The target is a GYD domain-containing protein from Archaea.

Target sequence: MYTTCGESMRYIVLSRLTDEGAETLKEKPERVKEVNQELEKMGVKVIEQYAVFGEYDFVNIIEADDPAVVMKAMVELASRGTIRTVTMPAIPVDEFLEKLKS

Starting minibinder sequence: GPPPVFSPDIIRQVNNFLQSLLDLGLDEQVRKVLEELEKLAEGQDPDIQARIRRMIQRFRAALDERQ

Predicted complex (target, then binder):
């Protein structure tokens, strides 16, 4: 089983800017880092962050101990009206393959 | 600060997150999220609260079927 007491889990977050979010980014690009700091205070660690060029605008790899914290962060960000996200729990492929053998 | 206000779009995003956890077999993680959702639902408009509770019931039923 993947759940571990006291061990963090990773998530891949795909983000699209709304029209409002794109305007905010254009006027105040430092807002991206400010949001990262807000997430850190909530218990969501931003491990890697990429600007991407396609259907989505950002890809984040995040880490958190409690999935309820991830859900609350996701709801908080969505309620601001600047981004829409898809958040996917993620495990290393070797760990996934090991689960298949059990 | 004040609790976040849910919208139908936010409910859909939370549903997709819960479904992902369920698909990976992370049943305890699903339960943790559902417990927090119940708390957050109490602060929402009655229409939104009903939608959140219906989502909670669907996932609880799905967890029960896996046993």
């Amino acid at each position: 089983m993947y759940t571990t007491c006291g061990e963090s889990m990773r998530y891949i977050v795909l983000s699209r800017l709304t029209d409002e979010g794109a305007e905010t980014l254009k006027e105040k690009p430092e807002r991206v880092k400010e949001v990262n700091q807000e997430l850190e205070k909530m218990g969501v660690k931003v491990i890697e962050q990429y600007a991407v060029f396609g259907e989505y605008d950002f890809v984040n790899i995040i880490e958190a101990d409690d999935p309820a914290v991830v859900m609350k962060a996701m709801v908080e960000l969505a309620s601001r009206g600047t981004i829409r996200t898809v958040t996917m729990p993620a495990i290393p492929v070797d760990e996934f393959l090991e689960k298949l053998k059990s | 600060g004040p609790p976040p206000v849910f919208s139908p779009d936010i409910i859909r995003q939370v549903n997709n997150f819960l479904q992902s956890l369920l698909d990976l077999g992370l049943d305890e993680q699903v339960r943790k999220v559902l417990e927090e959702l119940e708390k957050l639902a109490e602060g929402q408009d009655p229409d939104i609260q009903a939608r959140i509770r219906r989502m909670i019931q669907r996932f609880r039923a799905a967890l029960d079927e896996r046993q």

Every structure and binding outcome here is computed by a model, and none is measured.

The first candidate makes the binder changes F6L and D9N, and ranks about level with the starting design, which remains the reference. In the binder's opening loop, Leu6 rests against target Val75 as Phe6 does, so an aromatic ring seems unnecessary there. Position 9, in helix 1, only grazes target Arg84 with either side chain.

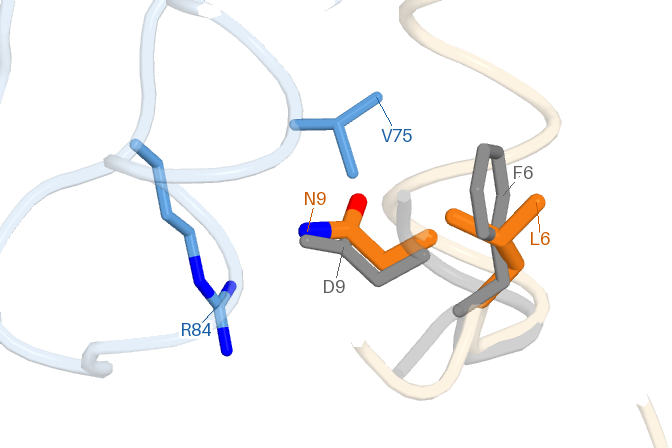
F6L and D9N beside target Val75 and Arg84, with old side chains in gray, new ones in orange and target residues in blue. Here and below, any dashes link polar atoms that lie close in one sampled model; the description keeps to bonds found in a majority of the models.

With Q13S, F17A and E36K, the design ranks far worse. The model cannot place this binder reliably, so only the old contacts offer clues. In helix 1, Gln13 hydrogen-bonds to target Thr85, and Phe17 lies among target Tyr11, Pro67, Val70, Met71, Met74, Thr87 and Pro89. In helix 2, Glu36 forms a salt bridge with target Lys72. A shorter polar group, a missing ring and a reversed charge could each contribute.

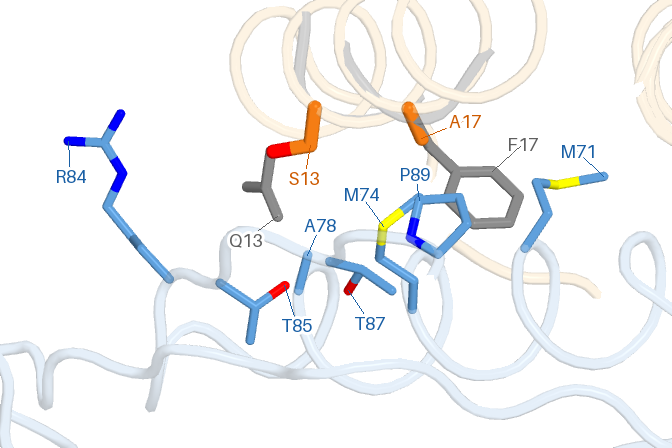
F17A and Q13S laid onto the reference pose, with target Met71, Met74, Thr85 and Thr87.

Next come V14L and L21W, and the modelled interface deteriorates sharply, leaving no dependable pose. In the reference, these helix 1 positions touch target Met71 and Pro89 respectively. Both replacements are hydrophobic but larger, which suggests crowding.

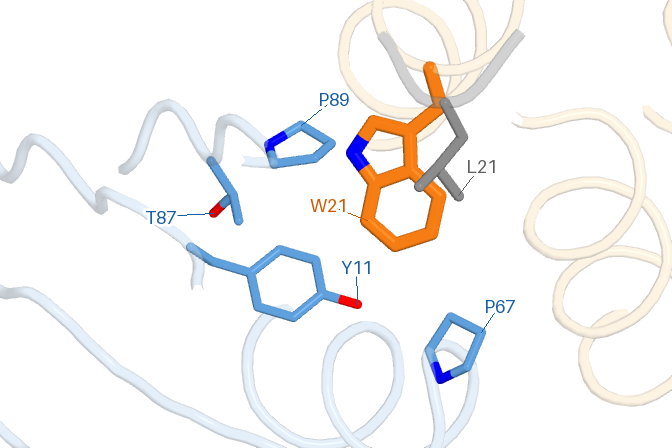
L21W near target Tyr11, Pro67, Thr87 and Pro89.

Pairing I10P with L37W gives a candidate that ranks worse. Binder Ile10 spans target Val75, Ala78 and Ser79, whereas proline reaches only Ala78, and binder Pro4 also leaves Val75. Proline lacks a backbone amide hydrogen and may disturb helix 1. In helix 2, Trp37 meets target Met71 as leucine does, finding no new partner for its bulk.

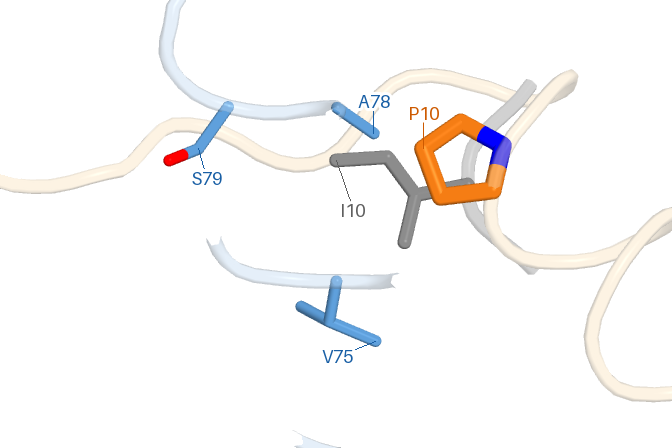
I10P opposite target Val75, Ala78 and Ser79.

The changes R12K and E36R also lower the ranking. Binder position 12 has no lasting contact with the target before or after, so E36R is the likelier cause. Binder Arg36 still touches target Ala68 and Met71, but the salt bridge to target Lys72 gives way to neighbouring positive charges, which should repel.

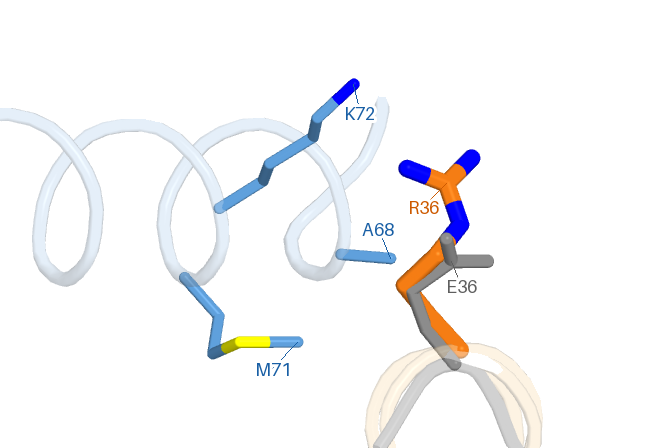
E36R with target Ala68, Met71 and Lys72.

A candidate carrying L21Y and Q29E ranks worse. Where binder Leu21 touches target Pro89, tyrosine also reaches target Met9, Tyr11 and Pro67, and hydrogen-bonds to Tyr11. Position 29, in helix 2, stays against target Pro67. These contacts do not explain the decline, and they show that touching more of the target need not help.

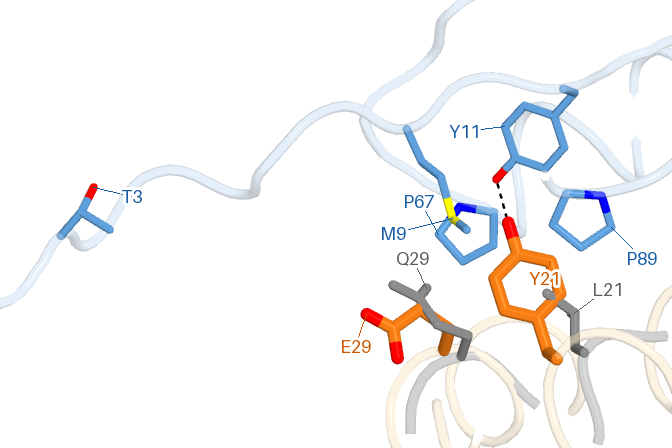
L21Y and Q29E among target Met9, Tyr11, Pro67 and Pro89.

Under D9G, V14A and F17I, the ranking falls steeply, and the binder's placement becomes uncertain. Glycine tends to loosen a helix, alanine offers target Met71 less surface than valine, and isoleucine probably cannot cover the broad patch beneath binder Phe17. Their separate effects are unknown.

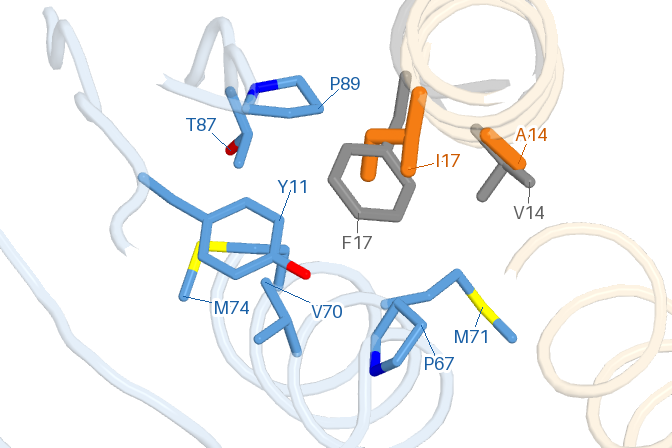
F17I and V14A facing target Tyr11, Val70, Met71 and Met74.

Combining P4L, V5N and I10F makes the modelled interface much worse. The binder's loop stays engaged, with Leu4 on target Val75 and Asn5 settling against target Ser79. Binder Phe10, however, trades Ser79 for target Met74. Further along, binder Gln13 loses its hydrogen bond to target Thr85, and binder Val14 and Phe17 both leave target Met71. The larger ring may be pushing helix 1 out of position.

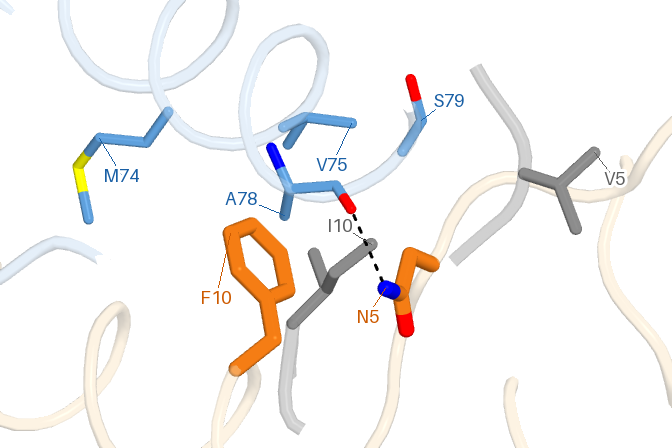
I10F and V5N alongside target Met74, Val75, Ala78 and Ser79.

V5K, Q29E and L40E together leave the ranking essentially unchanged, and the reference stands. Binder Lys5 takes up contact with target Val75 as binder Pro4 loses it, while Glu29 stays on target Pro67. In helix 2, position 40 exchanges packing against target Met71 for a salt bridge with target Lys72. Gains and losses plausibly cancel.

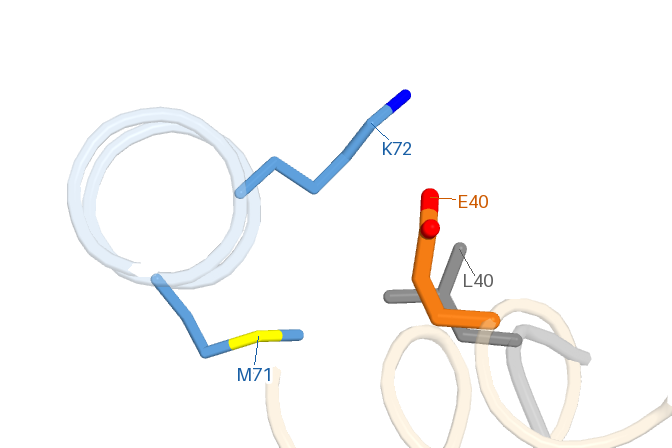
L40E next to target Met71 and Lys72.

With L26R and V33S, the modelled interface improves, and this candidate becomes the reference. In the loop between the binder's helices, Arg26 keeps the contact with target Met9 and adds a salt bridge to target Glu95. In helix 2, the smaller Ser33 sits against target Ala68 instead of Pro67 and Met71. Helix 1 adjusts too: Leu21 gains target Pro67, Leu24 moves from target Pro89 to Ile91, and Gln13 loses its hydrogen bond to target Thr85. Either change could account for the benefit.

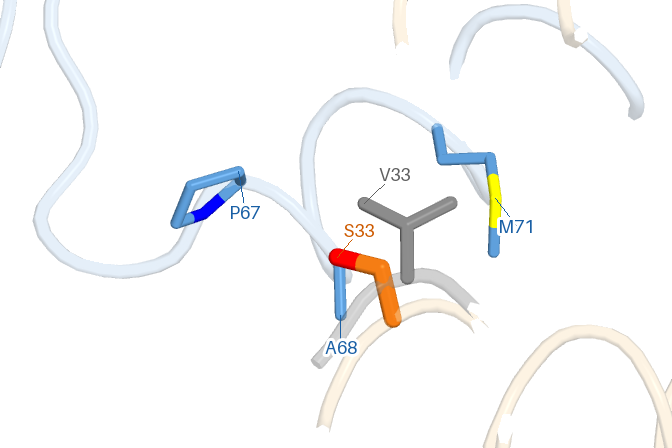
V33S near target Pro67, Ala68 and Met71.

Adding F6M and L21I while reverting position 26 through R26L ranks better again, and all three are carried forward. Binder Met6 keeps target Val75, and Ile21 keeps target Pro67 and Pro89. Binder Leu26 gives up the salt bridge but touches target Met1 as well as Met9, so that charge pair is evidently dispensable here. Binder Gln13 recovers hydrogen bonding to target Thr85, including its backbone, although Phe17 loses target Pro89. Helix 1 may be better seated, but no single change can claim the credit.

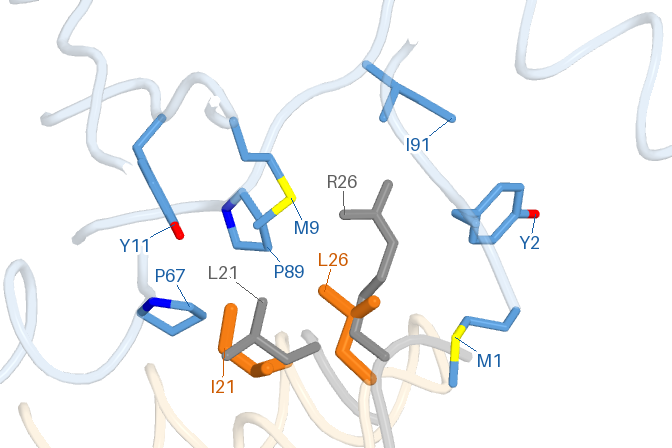
R26L and L21I with target Met1, Met9, Pro67 and Pro89.

The set P4L, N16Q and I21H ranks far below this reference. Binder Leu4 shifts from target Val75 to Glu76, and position 16 in helix 1 still has no stable partner. Binder His21 adds a hydrogen bond to target Tyr11, but Gln13 loses the backbone of target Thr85, and binder Leu18 loses target Met71. As with tyrosine earlier, a ring at position 21 reaches Tyr11 in a poorer design, hinting that a compact aliphatic side chain fits better.

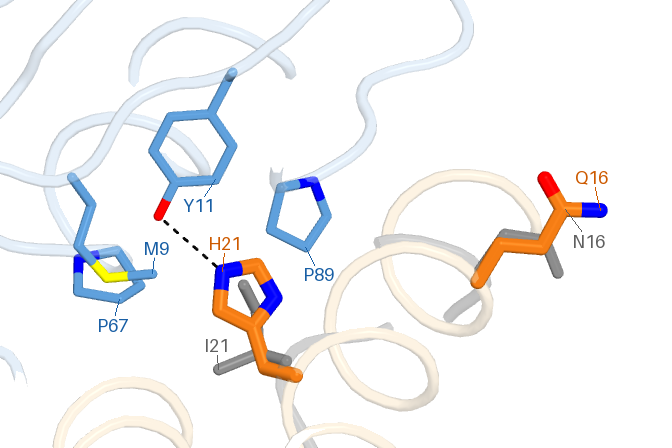
I21H and N16Q beside target Met9, Tyr11, Pro67 and Pro89.

When Q13E is joined by the reversion S33V, the modelled interface deteriorates greatly. Binder Glu13 gains a salt bridge to target Arg84 and still bonds to the backbone of target Thr85. In the reference, binder Ser33 hydrogen-bonds to the backbone of target Ala68, which valine's side chain cannot do. Valine touches target Pro67 and Met71 as well, but binder Leu18, Ile21 and Lys32 lose target Met71, Pro89 and Asp66 respectively. Its extra bulk may alter how both helices sit.

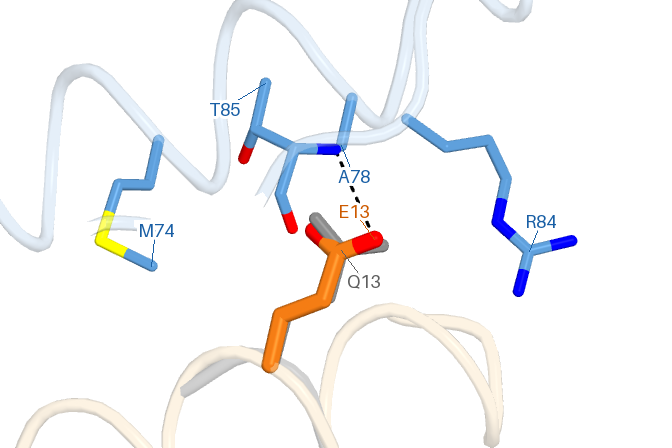
Q13E among target Met74, Ala78, Arg84 and Thr85.

L18Y with D27I produces a large drop in rank. Binder Tyr18 touches target Met71 as leucine does, and position 27 in helix 2 has no consistent target contact in either form. Yet binder Lys32 loses its salt bridge to target Asp66, and Ser33 its hydrogen bond to target Ala68. The effect looks indirect, perhaps through altered packing between the binder's helices.

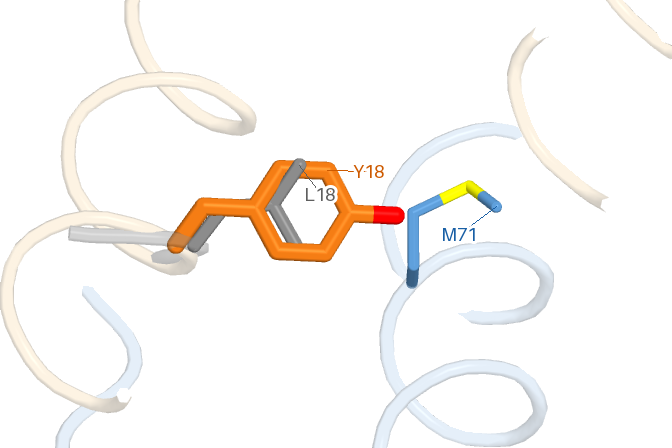
L18Y against target Met71.

A candidate with Q13E, N16Q and Q29E ranks better and becomes the reference. Binder Glu13 exchanges hydrogen bonding with target Thr85 for a salt bridge to target Arg84. Binder Gln16 just brushes target Val86, Glu29 stays on target Pro67, and Ser33 gains target Met71. The new charge pair is a plausible source of the gain, though it is not tested alone. Since Q13E appears here too, its earlier poor showing points toward S33V, or toward that particular combination.

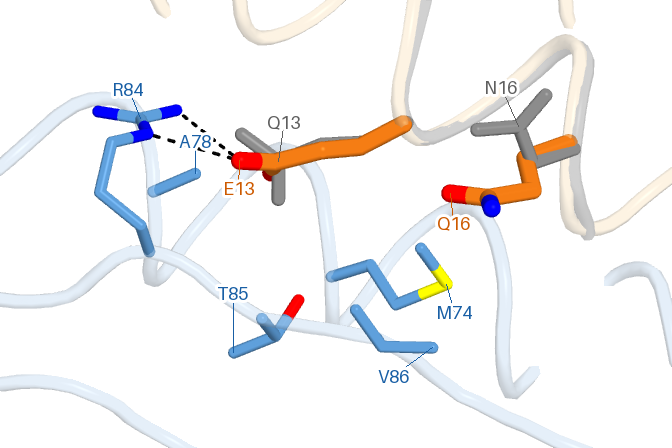
Q13E and N16Q near target Arg84, Thr85 and Val86.

Introducing P4V, D9W and F17V sends the ranking far down. Binder Val17 retains target Met74 and Thr87 but loses Tyr11, Pro67, Val70 and Met71, and binder Val4 only skims the surface around target Val75. Binder Trp9 lies against target Ala78 and Arg84, while the salt bridge from binder Glu13 to Arg84 disappears. The new packing at the edge apparently cannot offset these losses.

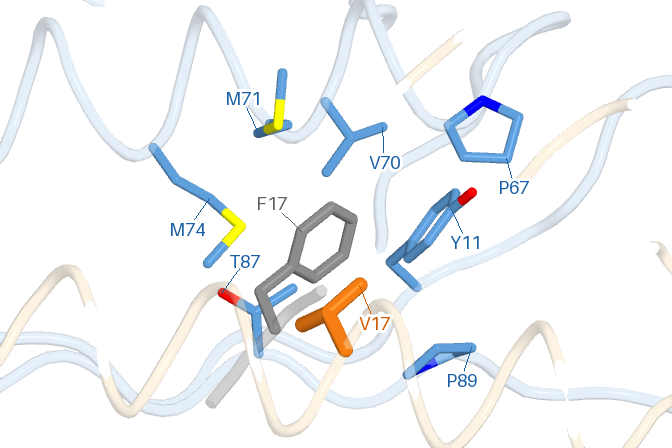
F17V surrounded by target Tyr11, Pro67, Val70, Met71, Met74 and Thr87.

The best design overall carries F6M, Q13E, N16Q, L21I, Q29E and V33S. It ranks far better than the start, and its interface is predicted with confidence.

Final sequence: GPPPVMSPDIIREVNQFLQSILDLGLDEEVRKSLEELEKLAEGQDPDIQARIRRMIQRFRAALDERQ

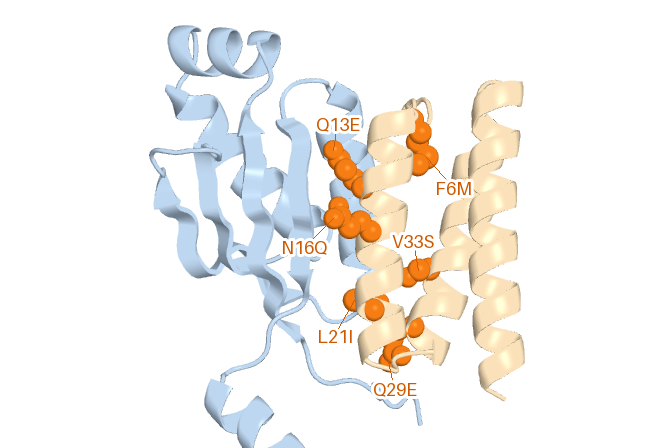
The final complex, with the target in pale blue, the binder in pale orange and side chains that differ from the start as orange spheres.

For this target, the predictions favor a hydrophobic centre built on binder Phe17, which covers target Tyr11, Pro67, Val70, Met71, Met74 and Thr87. Around it they favor moderately sized nonpolar side chains: binder Ile10 against target Val75, Ala78 and Ser79, binder Val14, Leu18 and Leu37 around target Met71, and binder Ile21 on target Pro67 and Pro89. Binder position 6 accepts several hydrophobic residues, while position 33 appears to suit a small serine that can bond to the backbone of target Ala68. At the rim, the preferred design pairs binder Glu13, Lys32 and Glu36 with target Arg84, Asp66 and Lys72 respectively.

The predictions disfavor shrinking binder Phe17, placing rings at positions 10, 18 or 21, and putting a positive charge at position 36. Because every candidate combines changes, each of these preferences is an inference from the pattern of outcomes.